Client: The target is the ribosomal silencing factor RsfS from Eubacteriales: MELNDRQIVELACKTLAEKKAVDIKIIEVVGMTDITDYFIVCSGRSMPQVKALCENLEEKMEENGVFARRKEGAETGRWIVIDYLNVVVHIFHHETREFYQLDKLWNNGNNVVDYGE
The starting binder is this nanobody: EVQLVESGGGLVQPGGSLRLSCAASGFTVFLYLVAWFRQAPGKEREGVSGIFRLLRKIYYADSVKGRFTISSDNAKNTVYLQMNSLRPEDTAVYYCARAAIGLPPGLSPEDFAYWGKGTLVTVSS

Predicted complex (target, then binder):
Amino acid sequence: MELNDRQIVELACKTLAEKKAVDIKIIEVVGMTDITDYFIVCSGRSMPQVKALCENLEEKMEENGVFARRKEGAETGRWIVIDYLNVVVHIFHHETREFYQLDKLWNNGNNVVDYGE
Amino acid sequence: EVQLVESGGGLVQPGGSLRLSCAASGFTVFLYLVAWFRQAPGKEREGVSGIFRLLRKIYYADSVKGRFTISSDNAKNTVYLQMNSLRPEDTAVYYCARAAIGLPPGLSPEDFAYWGKGTLVTVSS
């Protein structure tokens, strides 16, 4: 059974939360851009944790038949982008997240949800 | 595999216009900083303009502000450089490049990981 977009978002967020990702936010960007439907943004406290979050997420998603079109940034652990077509996951080192403030840039007032708070 | 293919270069008179295209494959241009660089004979490669749609940032070198416009088309996965009011000093090979992820955005060539082969622009009276 194929997962729909909301199920993919839930699976990703659940996996990231179980692996102790910090400050997981879901940003619905439908109507704001045509490249995807959701951004998921989270942080790791260290570059090794950021890399581990990415590895664990990929493993869990693949177990459920969901495969990334593209993954970048895993080598450094500063900012990993994982493109699941209608869902793009951003795993940041906390300092890099503070610098870019991606979730603020794409916040329209009612399209951002904190996962697990 | 990441590829960047430039087109649109040519010979043009001073005051003329050209539009350069950078067709990208292997990545989504919206998610990354994509930039134009240029290199004149005997000179160092310099940043011209960049676009980072994800971060809502557009960059121009001072020498081209008001004359050049960078844009992108997500459906075609293509970045454009509209060059107006061209001058002889704009003569160069123009390169499209994509930045490495995780570095501060800007137009420093050492921060760019993927490069096209370039397209020649000649502005001659």
Where do they meet?

Consultant: On a target surface that includes strand residues F39, R70, E72, W79, V81 and H90, helical Y100, L102, L105 and W106, and loop residues T33, D34 and I35. All three nanobody CDRs take part, along with framework N74. Numbering runs sequentially along each chain, not by an antibody scheme. Every structure and outcome here is predicted; nothing is measured.

Client: Take the starting design as the template, the running best against which each candidate is compared. What does F30Y do in CDR1?

Consultant: It scores above the start and becomes the template. Phenylalanine lies against the target's T33, I35 and W106, while tyrosine keeps only I35. Elsewhere, binder R53 gains a salt bridge to target D34 and binder L31 reaches target V81, though CDR3 gives up some contacts, including its salt bridge to target E72. The benefit may come from this wider resettling.

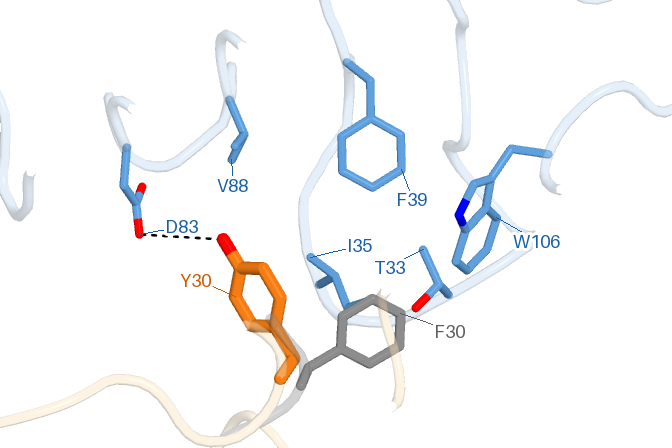
F30Y beside target T33, I35 and W106, with the old side chain gray, the new one orange and target residues blue. The close-ups each come from a single predicted structure, whose polar contacts are dashed; the text goes by what most predictions agree on, which may be fewer bonds.

Client: And L54I, in CDR2?

Consultant: That scores level with the template, so leucine stays. Both isomers nestle against the target's F39, W79, H90 and L102 and make a backbone hydrogen bond to its W106. This largely aromatic pocket seems indifferent to where the side chain branches.

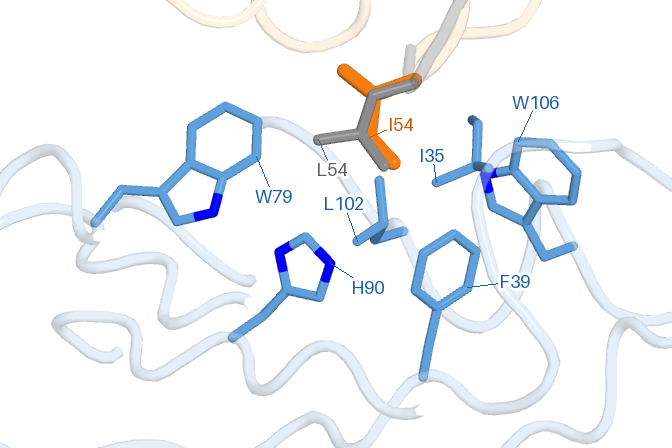
L54I among target F39, W79, H90 and L102.

Client: What about G102V in CDR3?

Consultant: The score is about the same, and the template stands. Glycine only grazes the target's W79 and Y100. Valine rests against Y100, but the added contact brings no evident gain.

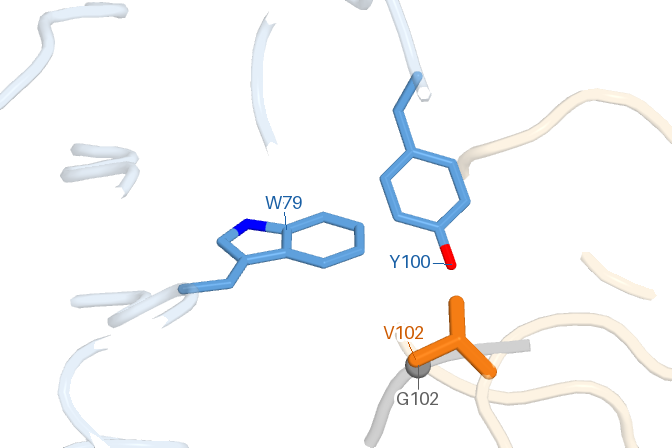
G102V near target W79 and Y100.

Client: How does R53S fare in CDR2?

Consultant: It scores below the template. Arginine hydrogen-bonds to target T33 and pairs with the negative charge of D34, whereas serine merely brushes target W106. Serine is probably too short to serve that polar loop, and it carries no charge.

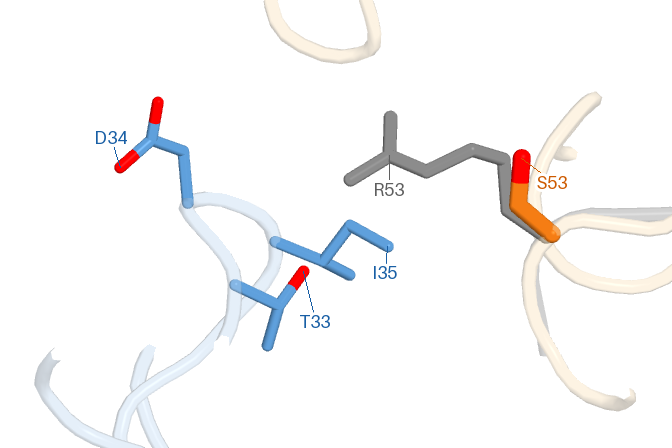
R53S by target T33, D34 and I35.

Client: Suppose we make L54Y.

Consultant: The candidate falls far below the template. Leucine's contacts in the pocket give way to a model with no reliable pose, so there are no new contacts to read. A plausible inference is that tyrosine is too bulky or too polar for a space that accepts leucine and isoleucine.

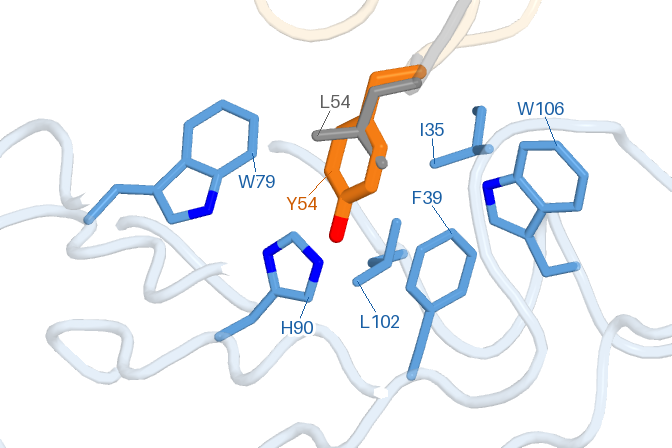
L54Y with target F39, W79, H90 and W106.

Client: And L55Y, next door?

Consultant: This scores far below the template too. Tyrosine keeps leucine's contacts with target W79 and Y100 and adds L105, while binder N74 stops leaning on target D34. These small shifts do not explain so large a drop.

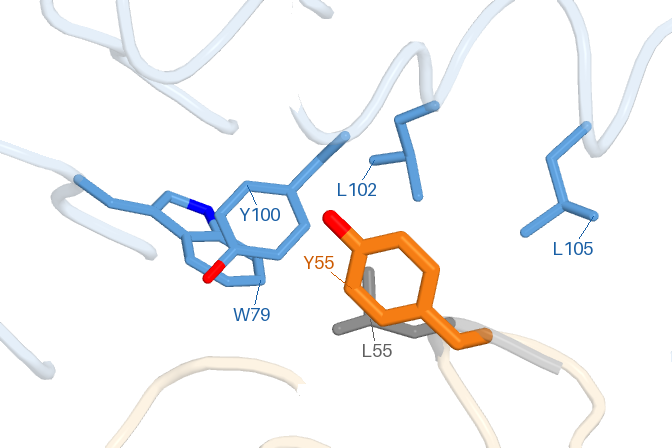
L55Y near target W79, Y100 and L105.

Client: What happens with R53P/L103G, in CDR2 and CDR3?

Consultant: Together they score far below the template. Proline forfeits arginine's bonds to target T33 and D34. Glycine preserves the backbone hydrogen bond to target Y100 but loses leucine's packing there. Both replacements could also alter loop shape, one by stiffening and one by loosening, and the blame cannot be divided.

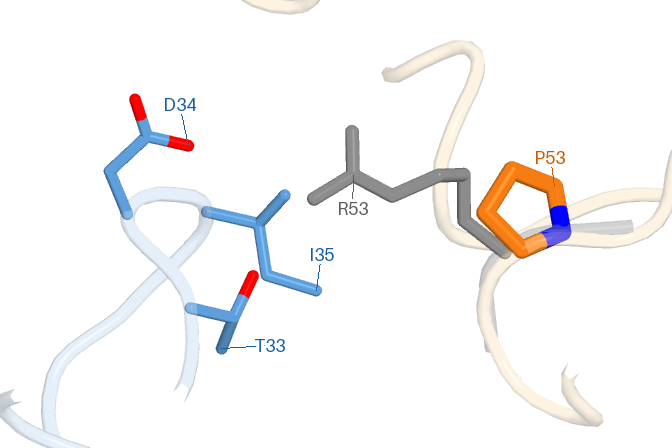
R53P by target T33, D34 and I35.

Client: How about L31Y/K57R, in CDR1 and CDR2?

Consultant: The pair scores above the template and takes its place. Leucine touches target V81, and the larger tyrosine covers V88 as well. Binder position 57 has no lasting target contact with either side chain. Binder T28 gains a backbone hydrogen bond to target E72, and binder Y30 bonds to target T33, although the R53 salt bridge goes. Covering both valines is a likely benefit, but neither replacement appears alone.

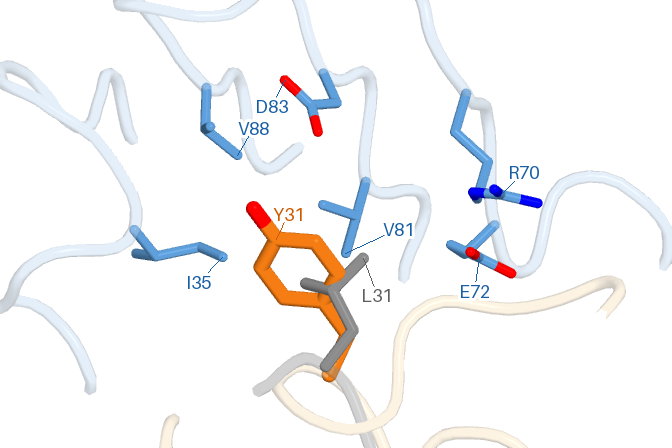
L31Y near target V81 and V88.

Client: What does Y32D do in CDR1?

Consultant: It lands far below the template. Tyrosine both lies against target E72 and hydrogen-bonds to it. Aspartate instead puts a negative charge beside that glutamate, and binder I101 loses its contacts with target E72, G73 and W79. Repulsion probably compounds the loss of the ring.

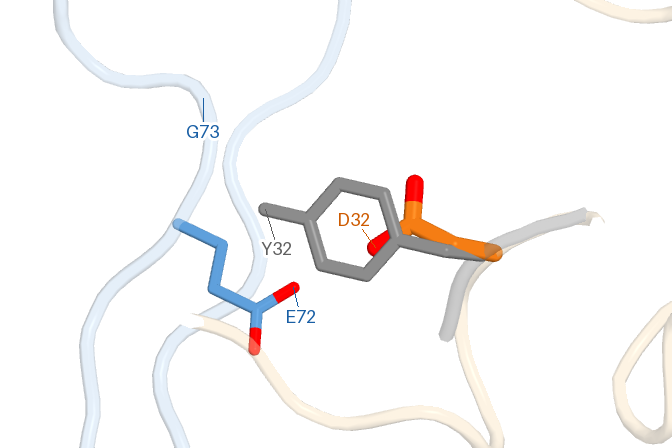
Y32D beside target E72 and G73.

Client: And Y30Q/R56G, across CDR1 and CDR2?

Consultant: That combination scores far below the template, with no dependable pose. In the template, Y30 bonds to target T33 and rests on I35, while R56 lies along target L105 and W106 and bonds to the L105 backbone. Removing both side chains plausibly strips away too much support, though either loss might dominate.

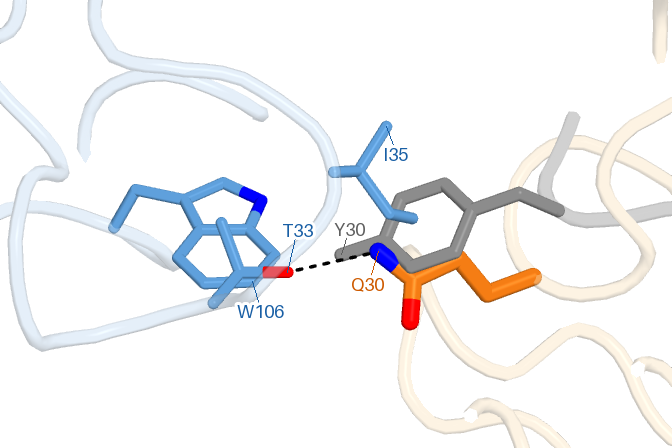
Y30Q near target T33, I35 and W106.

Client: What of Y31F/G102S?

Consultant: It scores below the template. Phenylalanine keeps tyrosine's contacts with target V81 and V88 and adds I35. Serine, like glycine, hardly meets target Y100. Binder I101 slips away from target E72 and G73, which may matter, but the cost cannot be assigned to either replacement.

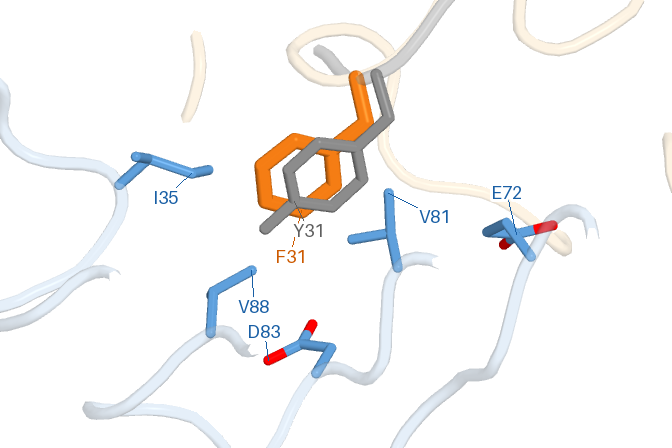
Y31F among target I35, V81 and V88.

Client: How does I101Q do in CDR3?

Consultant: Glutamine scores above the template and is carried forward. Isoleucine touches target E72, G73 and W79. Glutamine retains only W79, but now hydrogen-bonds to its backbone, something isoleucine's side chain cannot do. That bond appears to outweigh the lost packing, including that of binder L103 on target Y100.

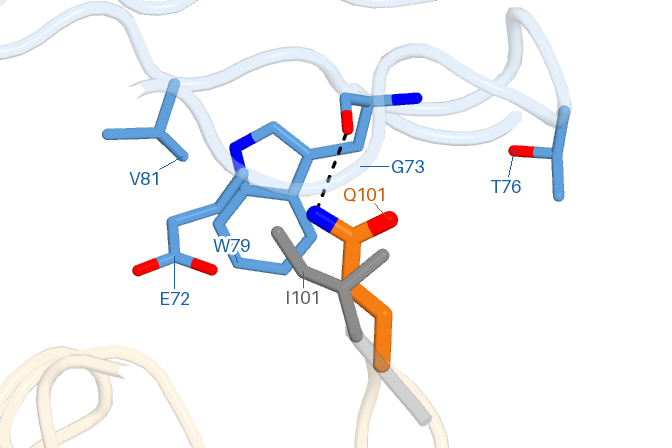
I101Q near target E72, G73 and W79.

Client: And G26H, in CDR1?

Consultant: The two versions score alike, so glycine remains. Each makes a backbone hydrogen bond to target R70, which presumably explains why adding a side chain matters little.

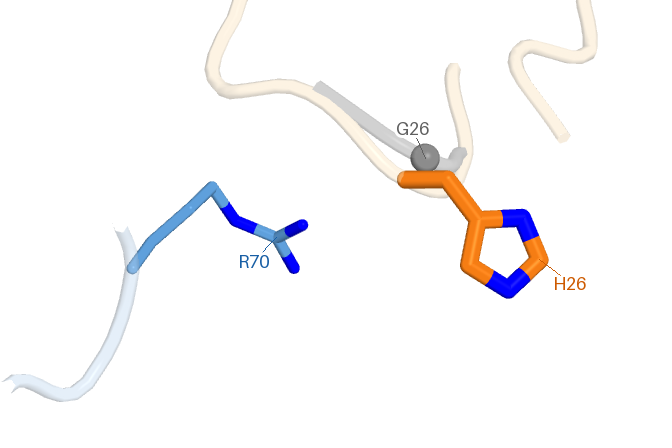
G26H beside target R70.

Client: What does L54Y do on the present template?

Consultant: It again scores far below. This time there is a pose: tyrosine keeps target F39, W79, H90 and the backbone bond to W106, and trades L102 for packing on L105 and W106. Binder Y31 also loses target V88. The ring may shift the nanobody to make room for itself, consistent with a pocket suited to smaller side chains.

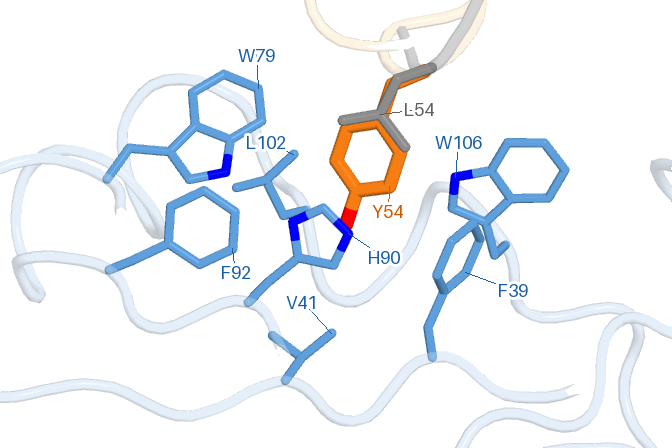
L54Y among target F39, W79, H90, L102 and W106.

Client: What about Q101D?

Consultant: Aspartate scores far below the template. Glutamine's packing and hydrogen bond with target W79 vanish, leaving only faint contact with target T76 and R78. Aspartate is shorter, charged and lacks glutamine's amide donor, so it probably suits W79 less well than either glutamine or isoleucine.

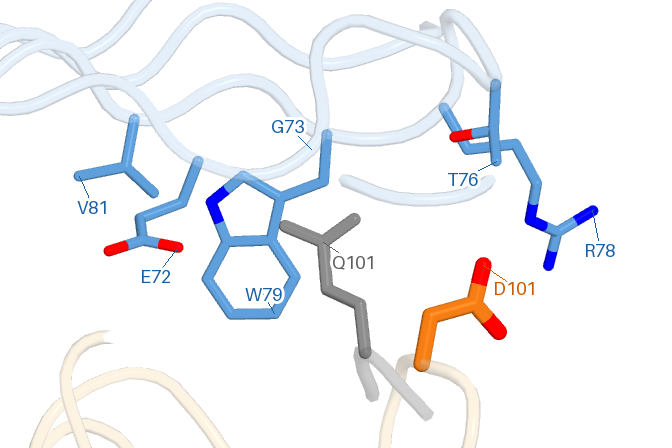
Q101D near target T76, R78 and W79.

Client: And G102D?

Consultant: This candidate comes in far below the template. Where glycine skims target W79 and Y100, aspartate forms a salt bridge with target R78. That favorable-looking contact does not account for the result. Since valine is tolerated on an earlier template, the cost may lie in placing a charge near those aromatic rings.

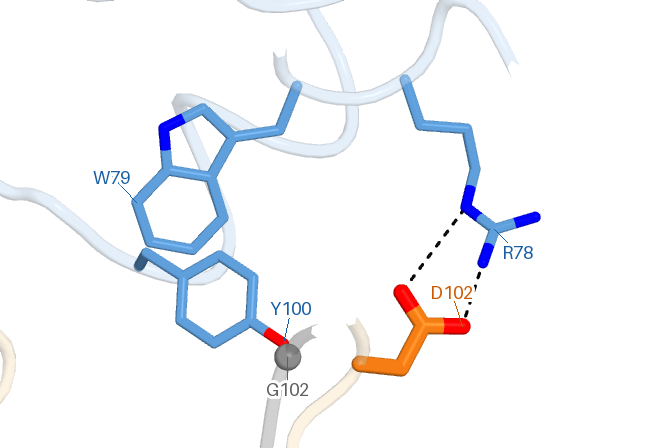
G102D with target R78, W79 and Y100.

Client: Which design is best overall?

Consultant: The one carrying F30Y/L31Y/K57R/I101Q, which scores far above the start and has a confidently predicted interface: EVQLVESGGGLVQPGGSLRLSCAASGFTVYYYLVAWFRQAPGKEREGVSGIFRLLRRIYYADSVKGRFTISSDNAKNTVYLQMNSLRPEDTAVYYCARAAQGLPPGLSPEDFAYWGKGTLVTVSS

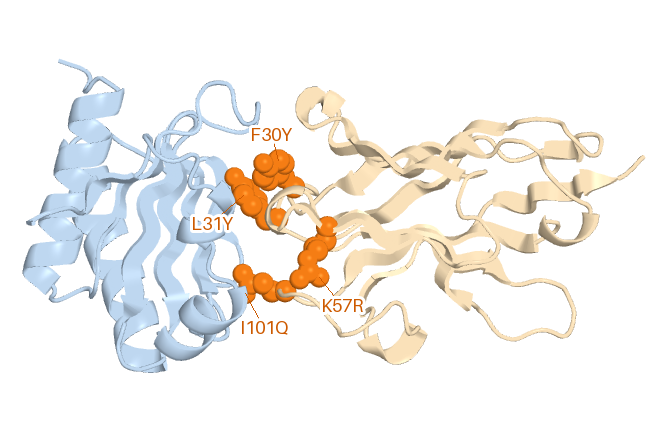
The final complex, with the target pale blue, the binder pale orange and side chains that differ from the start as orange spheres.

Client: So what does this target want from a binder?

Consultant: The predictions favor leucine or isoleucine at binder position 54, in the pocket formed by target F39, W79, H90 and L102. Beside it, they favor keeping L55 against target Y100 and R53 near the target's T33 and D34, with R56 lying along target L105 and W106.

In CDR1 they favor tyrosines: at 30 by target T33 and I35, at 31 over target V81 and V88, and at 32 against target E72. The evidence for binder 31 and 56 comes only from paired replacements. In CDR3, glutamine is preferred at 101, where it can both lie against target W79 and bond to its backbone. Binder positions 26 and 103 contribute backbone hydrogen bonds, to target R70 and Y100 respectively.

The predictions argue against tyrosine at binder 54 or 55, serine at 53, and aspartate at 32, 101 or 102. An extra contact, even a salt bridge, is not enough by itself to improve the predicted binding.